# Mutating a nanobody against a bacterial DUF3791 domain-containing protein

The target was a bacterial DUF3791 domain-containing protein: MSNDNIIKDIILWQRIGCIAVRLSERLNVSPEEAFDIFYESDTCQRFHNPDTGLYLYGDLYIVDEVIRELQDKQG

The starting nanobody, numbered sequentially rather than by antibody convention, was: QLQLVESGGGLVQAGGSLRLSCTASGSAPLMGWFRQGPGKEREFVASITSGGGITYYVDSVKGRFTISRDNAKNTLYLQMNSLKSEDTAVYYCAARSFVNGEPELHWGKGTRVTVSS

Backbone model:
């Protein structure tokens, strides 16, 4: 059993909740809408992929990555 | 209060298949399966969003397990193929929701899967 399994289990789902709330504050939308934005993002795919290492970064870093991605897609 | 009821667990020989079901009393933006094997902590297995387009799996089940949902029936499924003894666990249905802006995590009571050699 690896530390990755422990990190991905309950803590991961708690982090997803916190990430959605923080993103909602930054975007001025509901947490439900921010959750949808997060899960549809490439950032979320990288967050769930252990090979990227992105899950090791704090929640606000993840929120910043989502916002950066959204700004890039507006072009 | 969101309620989750699992079914479909049982005894199966290694290499076999089972399909688990979880009926929910309402919808949630994220649903999934966790499992707890003997003497182990509860671990993530798979998740799916309400739209059904986004799934994630723990590496040990990729290619063998398929998560799906039927939103009309508020039912979540886990198709488990090529079962191994390591898959022996109590499987829990879980849902992540938001109530009054606060994240909530809901659990079923579990259904037992035993994989024999």
């Amino acid at each position: 059993m690896s530390n990755d399994n422990i990190i991905k289990d309950i803590i991961l789902w708690q982090r997803i909740g916190c990430i959605a709330v923080r993103l909602s504050e930054r975007l001025n939308v509901s947490p439900e809408e921010a959750f949808d934005i997060f899960y549809e993002s490439d950032t979320c795919q990288r967050f769930h992929n252990p090979d990227t290492g992105l899950y090791l970064y704090g929640d606000l870093y993840i929120v910043d990555e989502v916002i950066r991605e959204l700004q890039d897609k507006q072009g | 209060q969101l309620q989750l009821v699992e079914s479909g667990g049982g005894l199966v020989q290694a290499g076999g298949s089972l399909r688990l079901s979880c009926t929910a009393s309402g919808s949630a933006p994220l649903m999934g399966w966790f499992r707890q094997g003997p003497g182990k902590e509860r671990e993530f297995v798979a998740s799916i969003t309400s739209g059904g387009g986004i799934t994630y799996y723990v590496d040990s089940v990729k290619g063998r397990f398929t998560i799906s949902r039927d939103n009309a029936k508020n039912t979540l499924y886990l198709q488990m193929n090529s079962l191994k003894s390591e898959d022996t666990a109590v499987y829990y249905c879980a849902a992540r929701s938001f109530v009054n802006g606060e994240p909530e995590l809901h659990w079923g009571k579990g259904t037992r899967v035993t994989v024999s050699s």

All structures and binding outcomes described here were computed predictions, not measurements.

## 1. p.Arg96Ile

According to the structural model, p.Arg96Ile increased binding to the target. Binder Arg96 had lain against target Trp13 and Gly17, hydrogen-bonding to the Trp13 backbone. Isoleucine gave up that bond and touched target Trp13 and Ile16, suggesting that nonpolar fit mattered more here. This variant became the template, the best design so far and the basis for further mutations.

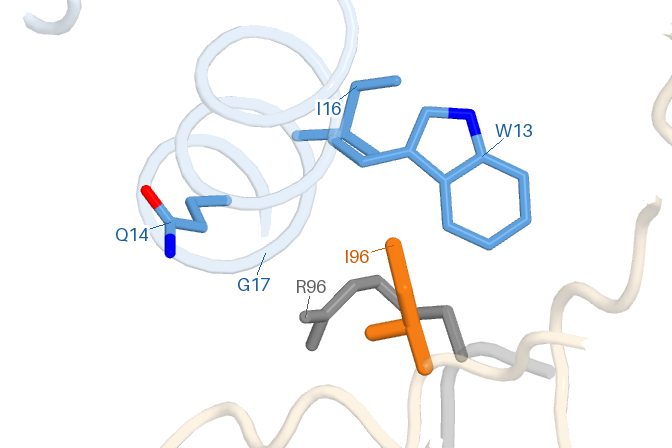
Mutation p.Arg96Ile, with the old side chain gray, the new one orange, and target Trp13, Gln14, Ile16 and Gly17 blue. Each close-up shows one of several predicted models, with close polar atoms joined by dashes; only those that persist from model to model count as bonds in the text.

## 2. p.Thr49Ser

The predicted outcome of p.Thr49Ser for target engagement was essentially no change. Lacking threonine's methyl group, serine kept contact with target Tyr39 but lost Phe35. New hydrogen bonds from binder Ser47 and Ser50, to target Tyr39 and Asp36 respectively, may have compensated. The template kept Thr49.

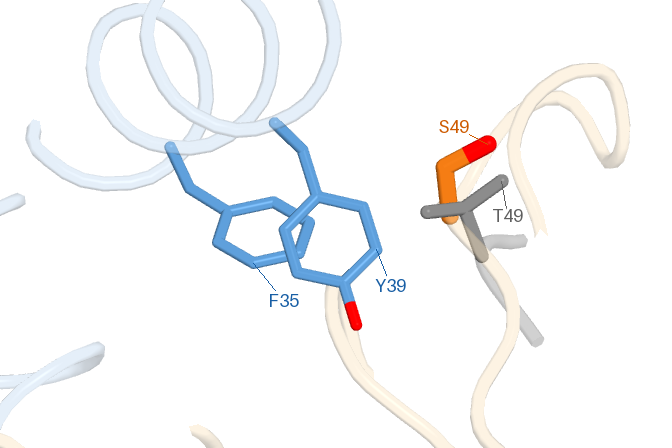
Mutation p.Thr49Ser beside target Phe35 and Tyr39.

## 3. p.Ile96Pro and p.Phe98Tyr

For p.Ile96Pro with p.Phe98Tyr, the model indicated greatly impaired binding. Binder Phe98 had reached target Gly17, Ala20, Val21, Pro31, Glu32 and Phe35; tyrosine retained only Val21. Binder Pro96 still met target Trp13. Proline's backbone constraint or tyrosine's added hydroxyl could have disturbed the fit, and neither mutation was kept.

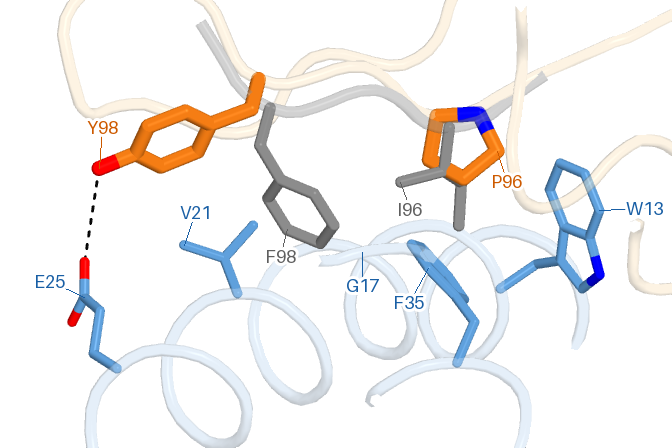
Mutations p.Ile96Pro and p.Phe98Tyr, with the old binder overlaid on the new pose, near target Trp13, Gly17, Val21 and Phe35.

## 4. p.Leu105Ile

Predicted binding by the p.Leu105Ile variant resembled that of the template. Isoleucine preserved leucine's contact with target Trp13 and added Gln14, apparently a minor difference between two similarly hydrophobic isomers. The template was unchanged.

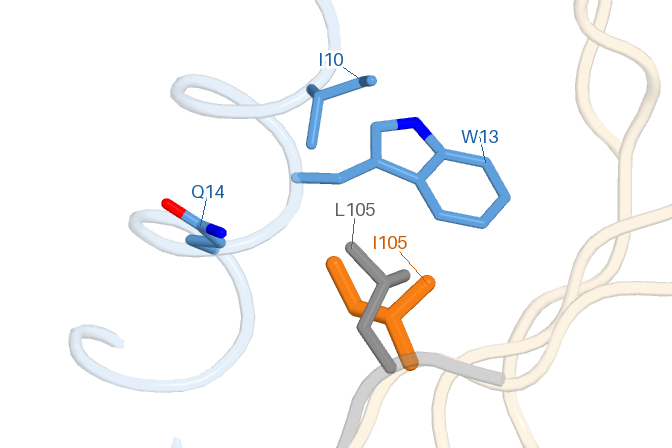
Mutation p.Leu105Ile beside target Ile10, Trp13 and Gln14.

## 5. p.Leu105Ser

In the structural model, p.Leu105Ser increased binding. Leucine had rested on target Trp13, whereas serine only grazed Trp13 and Gln14, so local contacts did not explain the gain. The binder may have settled differently: its Ser47 gained a hydrogen bond to target Tyr39 and its Pro29 reached target Glu32, although several other contacts disappeared. This variant became the template.

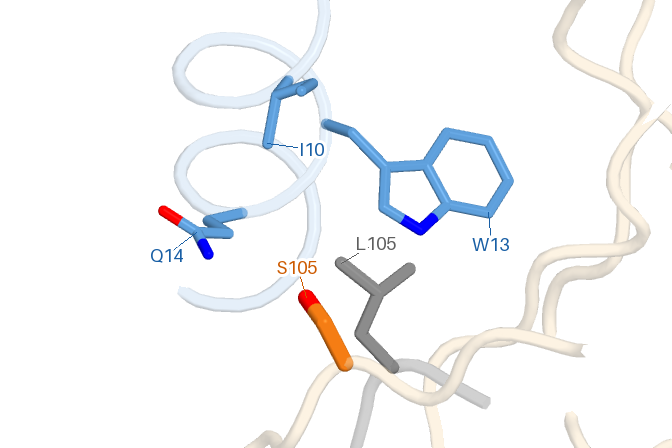
Mutation p.Leu105Ser beside target Ile10, Trp13 and Gln14.

## 6. p.Ser50His and p.Ile96Phe

The computed outcome of p.Ser50His with p.Ile96Phe was a loss in engagement. Binder Ser50 had brushed target Glu32, while histidine found no steady partner. Binder Phe96 met target Trp13, Gly17 and Phe35, just as isoleucine did in the template, but contacts with target Asp9 were lost elsewhere. Added bulk at either site may have shifted the binder. Both mutations were dropped.

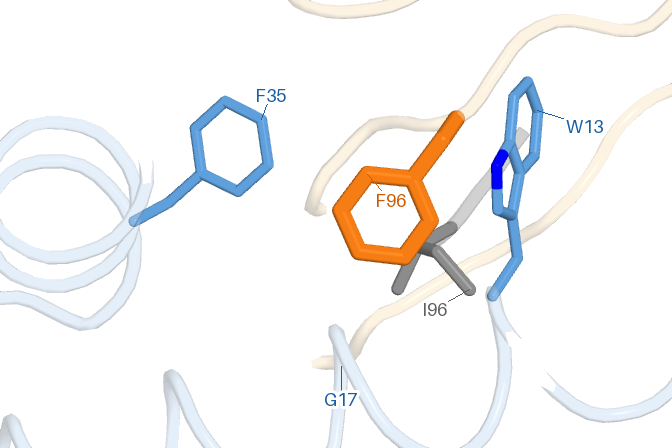
Mutation p.Ile96Phe among target Trp13, Gly17 and Phe35.

## 7. p.Ile96Lys

Model output for p.Ile96Lys showed impaired binding. Like the original arginine, lysine hydrogen-bonded to the backbone of target Trp13, but it lost isoleucine's contacts with Gly17 and Phe35. Both cationic residues thus fared worse than isoleucine, plausibly because burying a charge in this nonpolar patch was costly. Ile96 stayed in the template.

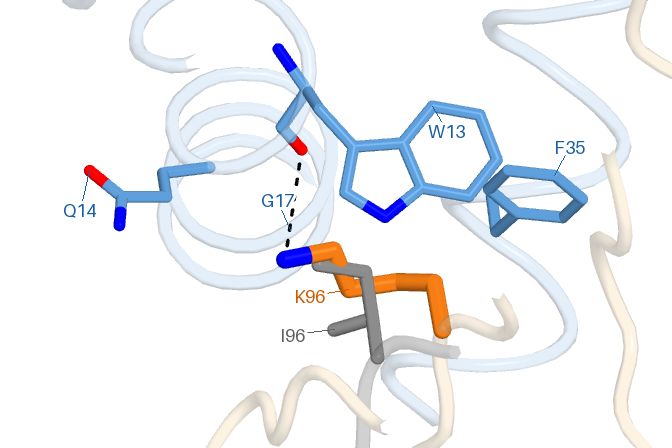
Mutation p.Ile96Lys among target Trp13, Gln14, Gly17 and Phe35.

## 8. p.Pro29Trp

Modelled binding by the p.Pro29Trp variant trailed that of the template. Tryptophan touched the same target residues as proline, Glu32 and Phe35, while hydrogen bonds from binder Ser47 to target Tyr39 and binder Thr49 to target Asp36 disappeared. The large ring may have displaced these neighbours, and it was not kept.

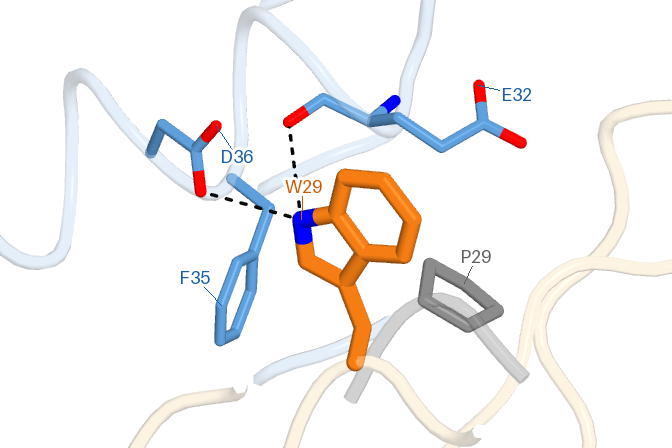
Mutation p.Pro29Trp near target Glu32, Phe35 and Asp36.

## 9. p.Pro29Leu and p.Gly52Arg

According to the model, p.Pro29Leu and p.Gly52Arg together increased binding. Leucine kept proline's contacts and added target Pro31. Arginine preserved glycine's backbone hydrogen bond to target Asp36 and formed salt bridges with Glu33, Asp36 and Glu40. A positive charge facing this acidic patch probably helped, although the two contributions were not separated. Both mutations entered the template.

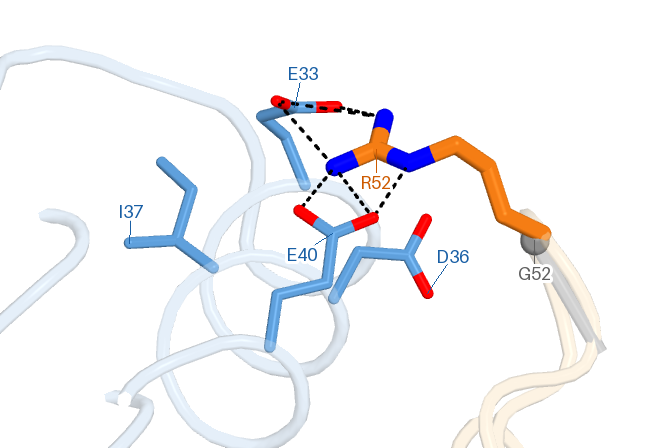
Mutation p.Gly52Arg near target Glu33, Asp36, Ile37 and Glu40.

## 10. p.Pro103Phe

The predicted result of p.Pro103Phe was weaker engagement. Phenylalanine retained proline's contacts with target Gly17, Cys18 and Val21 and added Gln14, so the contacts did not explain the loss. Proline's rigidity may have supported the shape of the binder loop. The template kept Pro103.

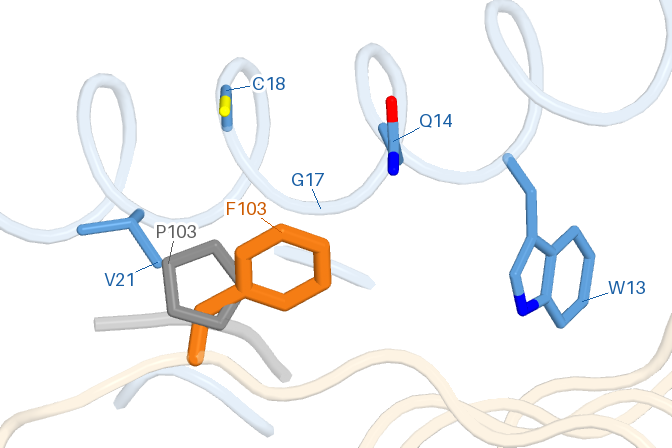
Mutation p.Pro103Phe beside target Gln14, Gly17, Cys18 and Val21.

## 11. p.Ala95Tyr and p.Ile96Val

For p.Ala95Tyr with p.Ile96Val, the model reported impaired binding. Binder residue 95 hardly reached target Trp13 as either alanine or tyrosine. Valine, one carbon smaller than isoleucine, held target Trp13 but lost Gly17 and Phe35. Underfilling that space was a plausible cause, though tyrosine could also have contributed. Neither mutation was retained.

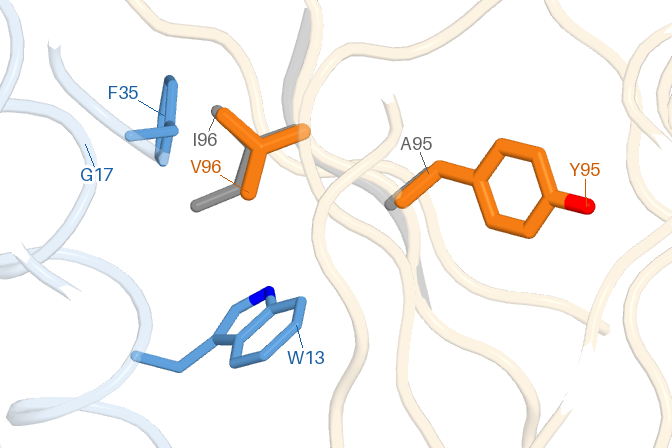
Mutations p.Ala95Tyr and p.Ile96Val with target Trp13, Gly17 and Phe35.

## 12. p.Ser47Asn

Computed binding by the p.Ser47Asn variant was comparable to the template's. Both small polar residues touched target Trp13 and Tyr39 and hydrogen-bonded to the latter, apparently doing the same job. A new salt bridge between binder Glu41 and target Lys8 brought no evident benefit, and the template kept Ser47.

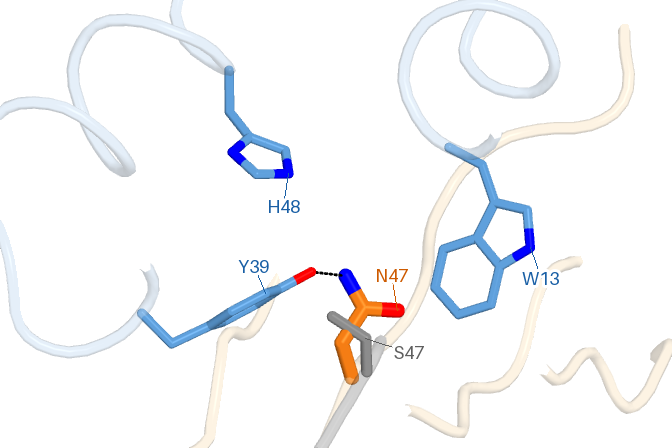
Mutation p.Ser47Asn near target Trp13, Tyr39 and His48.

## 13. p.Arg52Lys

According to the structural model, p.Arg52Lys left binding essentially unaffected. Lysine kept the backbone hydrogen bond and packing with target Asp36, but of arginine's salt bridges only that to Glu40 survived. A long cationic side chain may have mattered more than its exact pairings. The template retained Arg52.

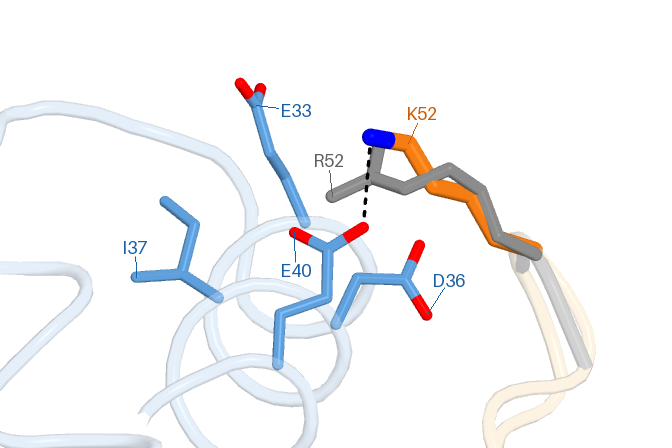
Mutation p.Arg52Lys near target Glu33, Asp36, Ile37 and Glu40.

## 14. p.Thr49Trp

The modelled outcome of p.Thr49Trp was a large loss in engagement. Tryptophan kept threonine's contacts with target Phe35 and Asp36 but exchanged Tyr39 for Glu32. Meanwhile, binder Leu29 came away from target Glu32 and Phe35, and binder Ser50 lost its hydrogen bond to that glutamate. Since serine had been tolerated here, crowding was the likely problem. The mutation was discarded.

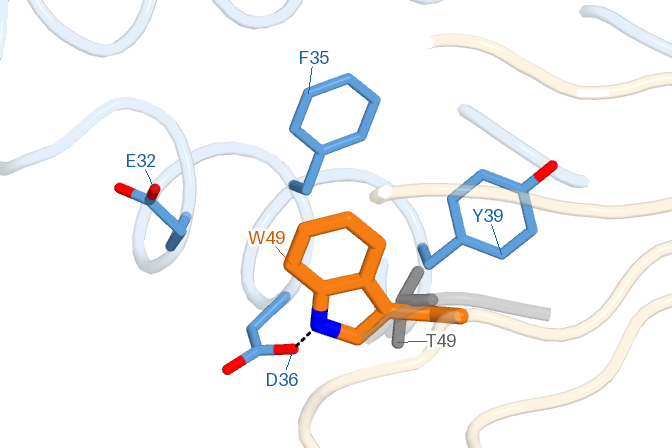
Mutation p.Thr49Trp among target Glu32, Phe35, Asp36 and Tyr39.

## 15. p.Ala94Ile

Model output for p.Ala94Ile showed practically unaltered binding. Isoleucine touched target Trp13 as alanine had, while binder Trp107 lost contact with that ring. The extra bulk may simply have traded one hydrophobic contact for another. The template kept Ala94.

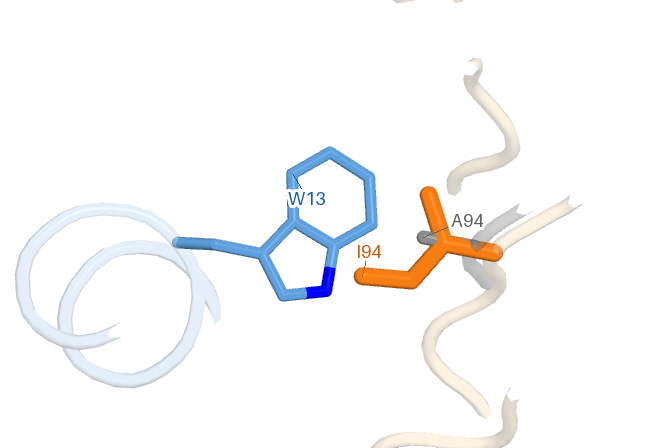
Mutation p.Ala94Ile beside target Trp13.

## 16. p.Ile54Phe and p.Gly101Thr

Predicted binding by the variant carrying p.Ile54Phe and p.Gly101Thr resembled that of the template. Phenylalanine maintained isoleucine's contacts with target Tyr39 and Glu40 and added Asp36, suggesting room for either hydrophobic residue. Binder residue 101 only skimmed target Val21, before and after. Neither mutation was adopted.

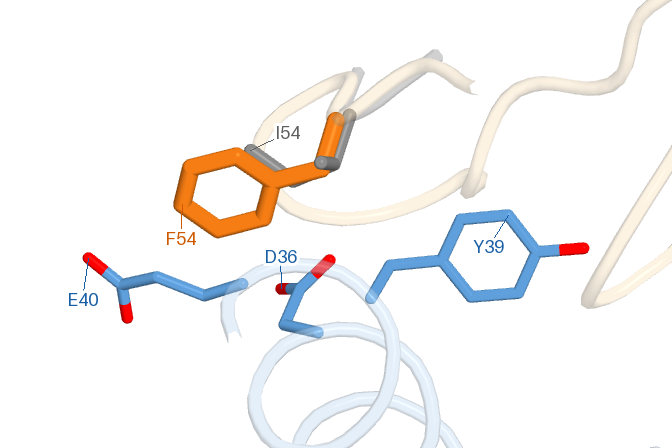
Mutation p.Ile54Phe near target Asp36, Tyr39 and Glu40.

## 17. p.Gly51Pro and p.Thr55Val

In the structural model, p.Gly51Pro with p.Thr55Val sharply decreased binding. Proline pressed against target Glu32, which glycine had only brushed, and valine lost threonine's faint contact with target Tyr39. Hydrogen bonds from binder Ser47 to target Tyr39 and binder Ser50 to target Glu32 vanished. Proline may have distorted the glycine-rich loop, but its effect was not isolated. The template stood.

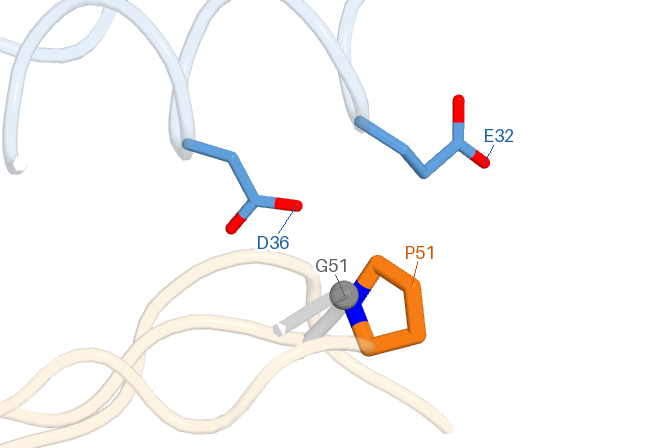
Mutation p.Gly51Pro beside target Glu32 and Asp36.

## The final design and what the target favored

The best design combined p.Pro29Leu, p.Gly52Arg, p.Arg96Ile and p.Leu105Ser: QLQLVESGGGLVQAGGSLRLSCTASGSALLMGWFRQGPGKEREFVASITSGRGITYYVDSVKGRFTISRDNAKNTLYLQMNSLKSEDTAVYYCAAISFVNGEPESHWGKGTRVTVSS

Its interface was modelled with confidence, and its predicted binding far surpassed that of the starting nanobody.

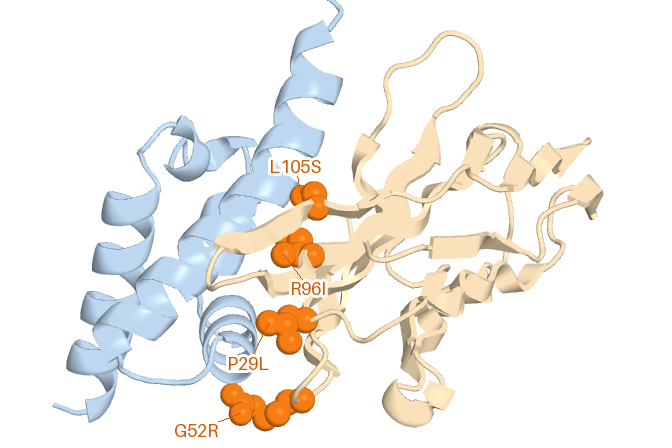
The final complex, with the target pale blue, the binder pale orange and the mutated side chains as orange spheres.

The predictions favored a largely hydrophobic surround for target Trp13, supplied by binder Leu30, Phe34, Phe44, Ala94, Ile96 and Trp107. At binder position 96, isoleucine outperformed charged residues, while at 105 small, polar serine did better than leucine. Binder Phe98 and Pro103 covered target Val21, and binder Leu29 lay across target Pro31, Glu32 and Phe35.

Around target Asp36 and Tyr39, the predictions favored small polar residues at binder positions 47, 49 and 50, with binder Ile54 and Tyr56 packing against the tyrosine. Arginine or lysine at binder position 52 suited the adjacent acidic patch, although that gain was seen only alongside Leu29.

The predictions argued against large aromatic residues at binder positions 29, 49 and 103. Proline at 51 or 96 also looked risky, though each was tried only with a second mutation.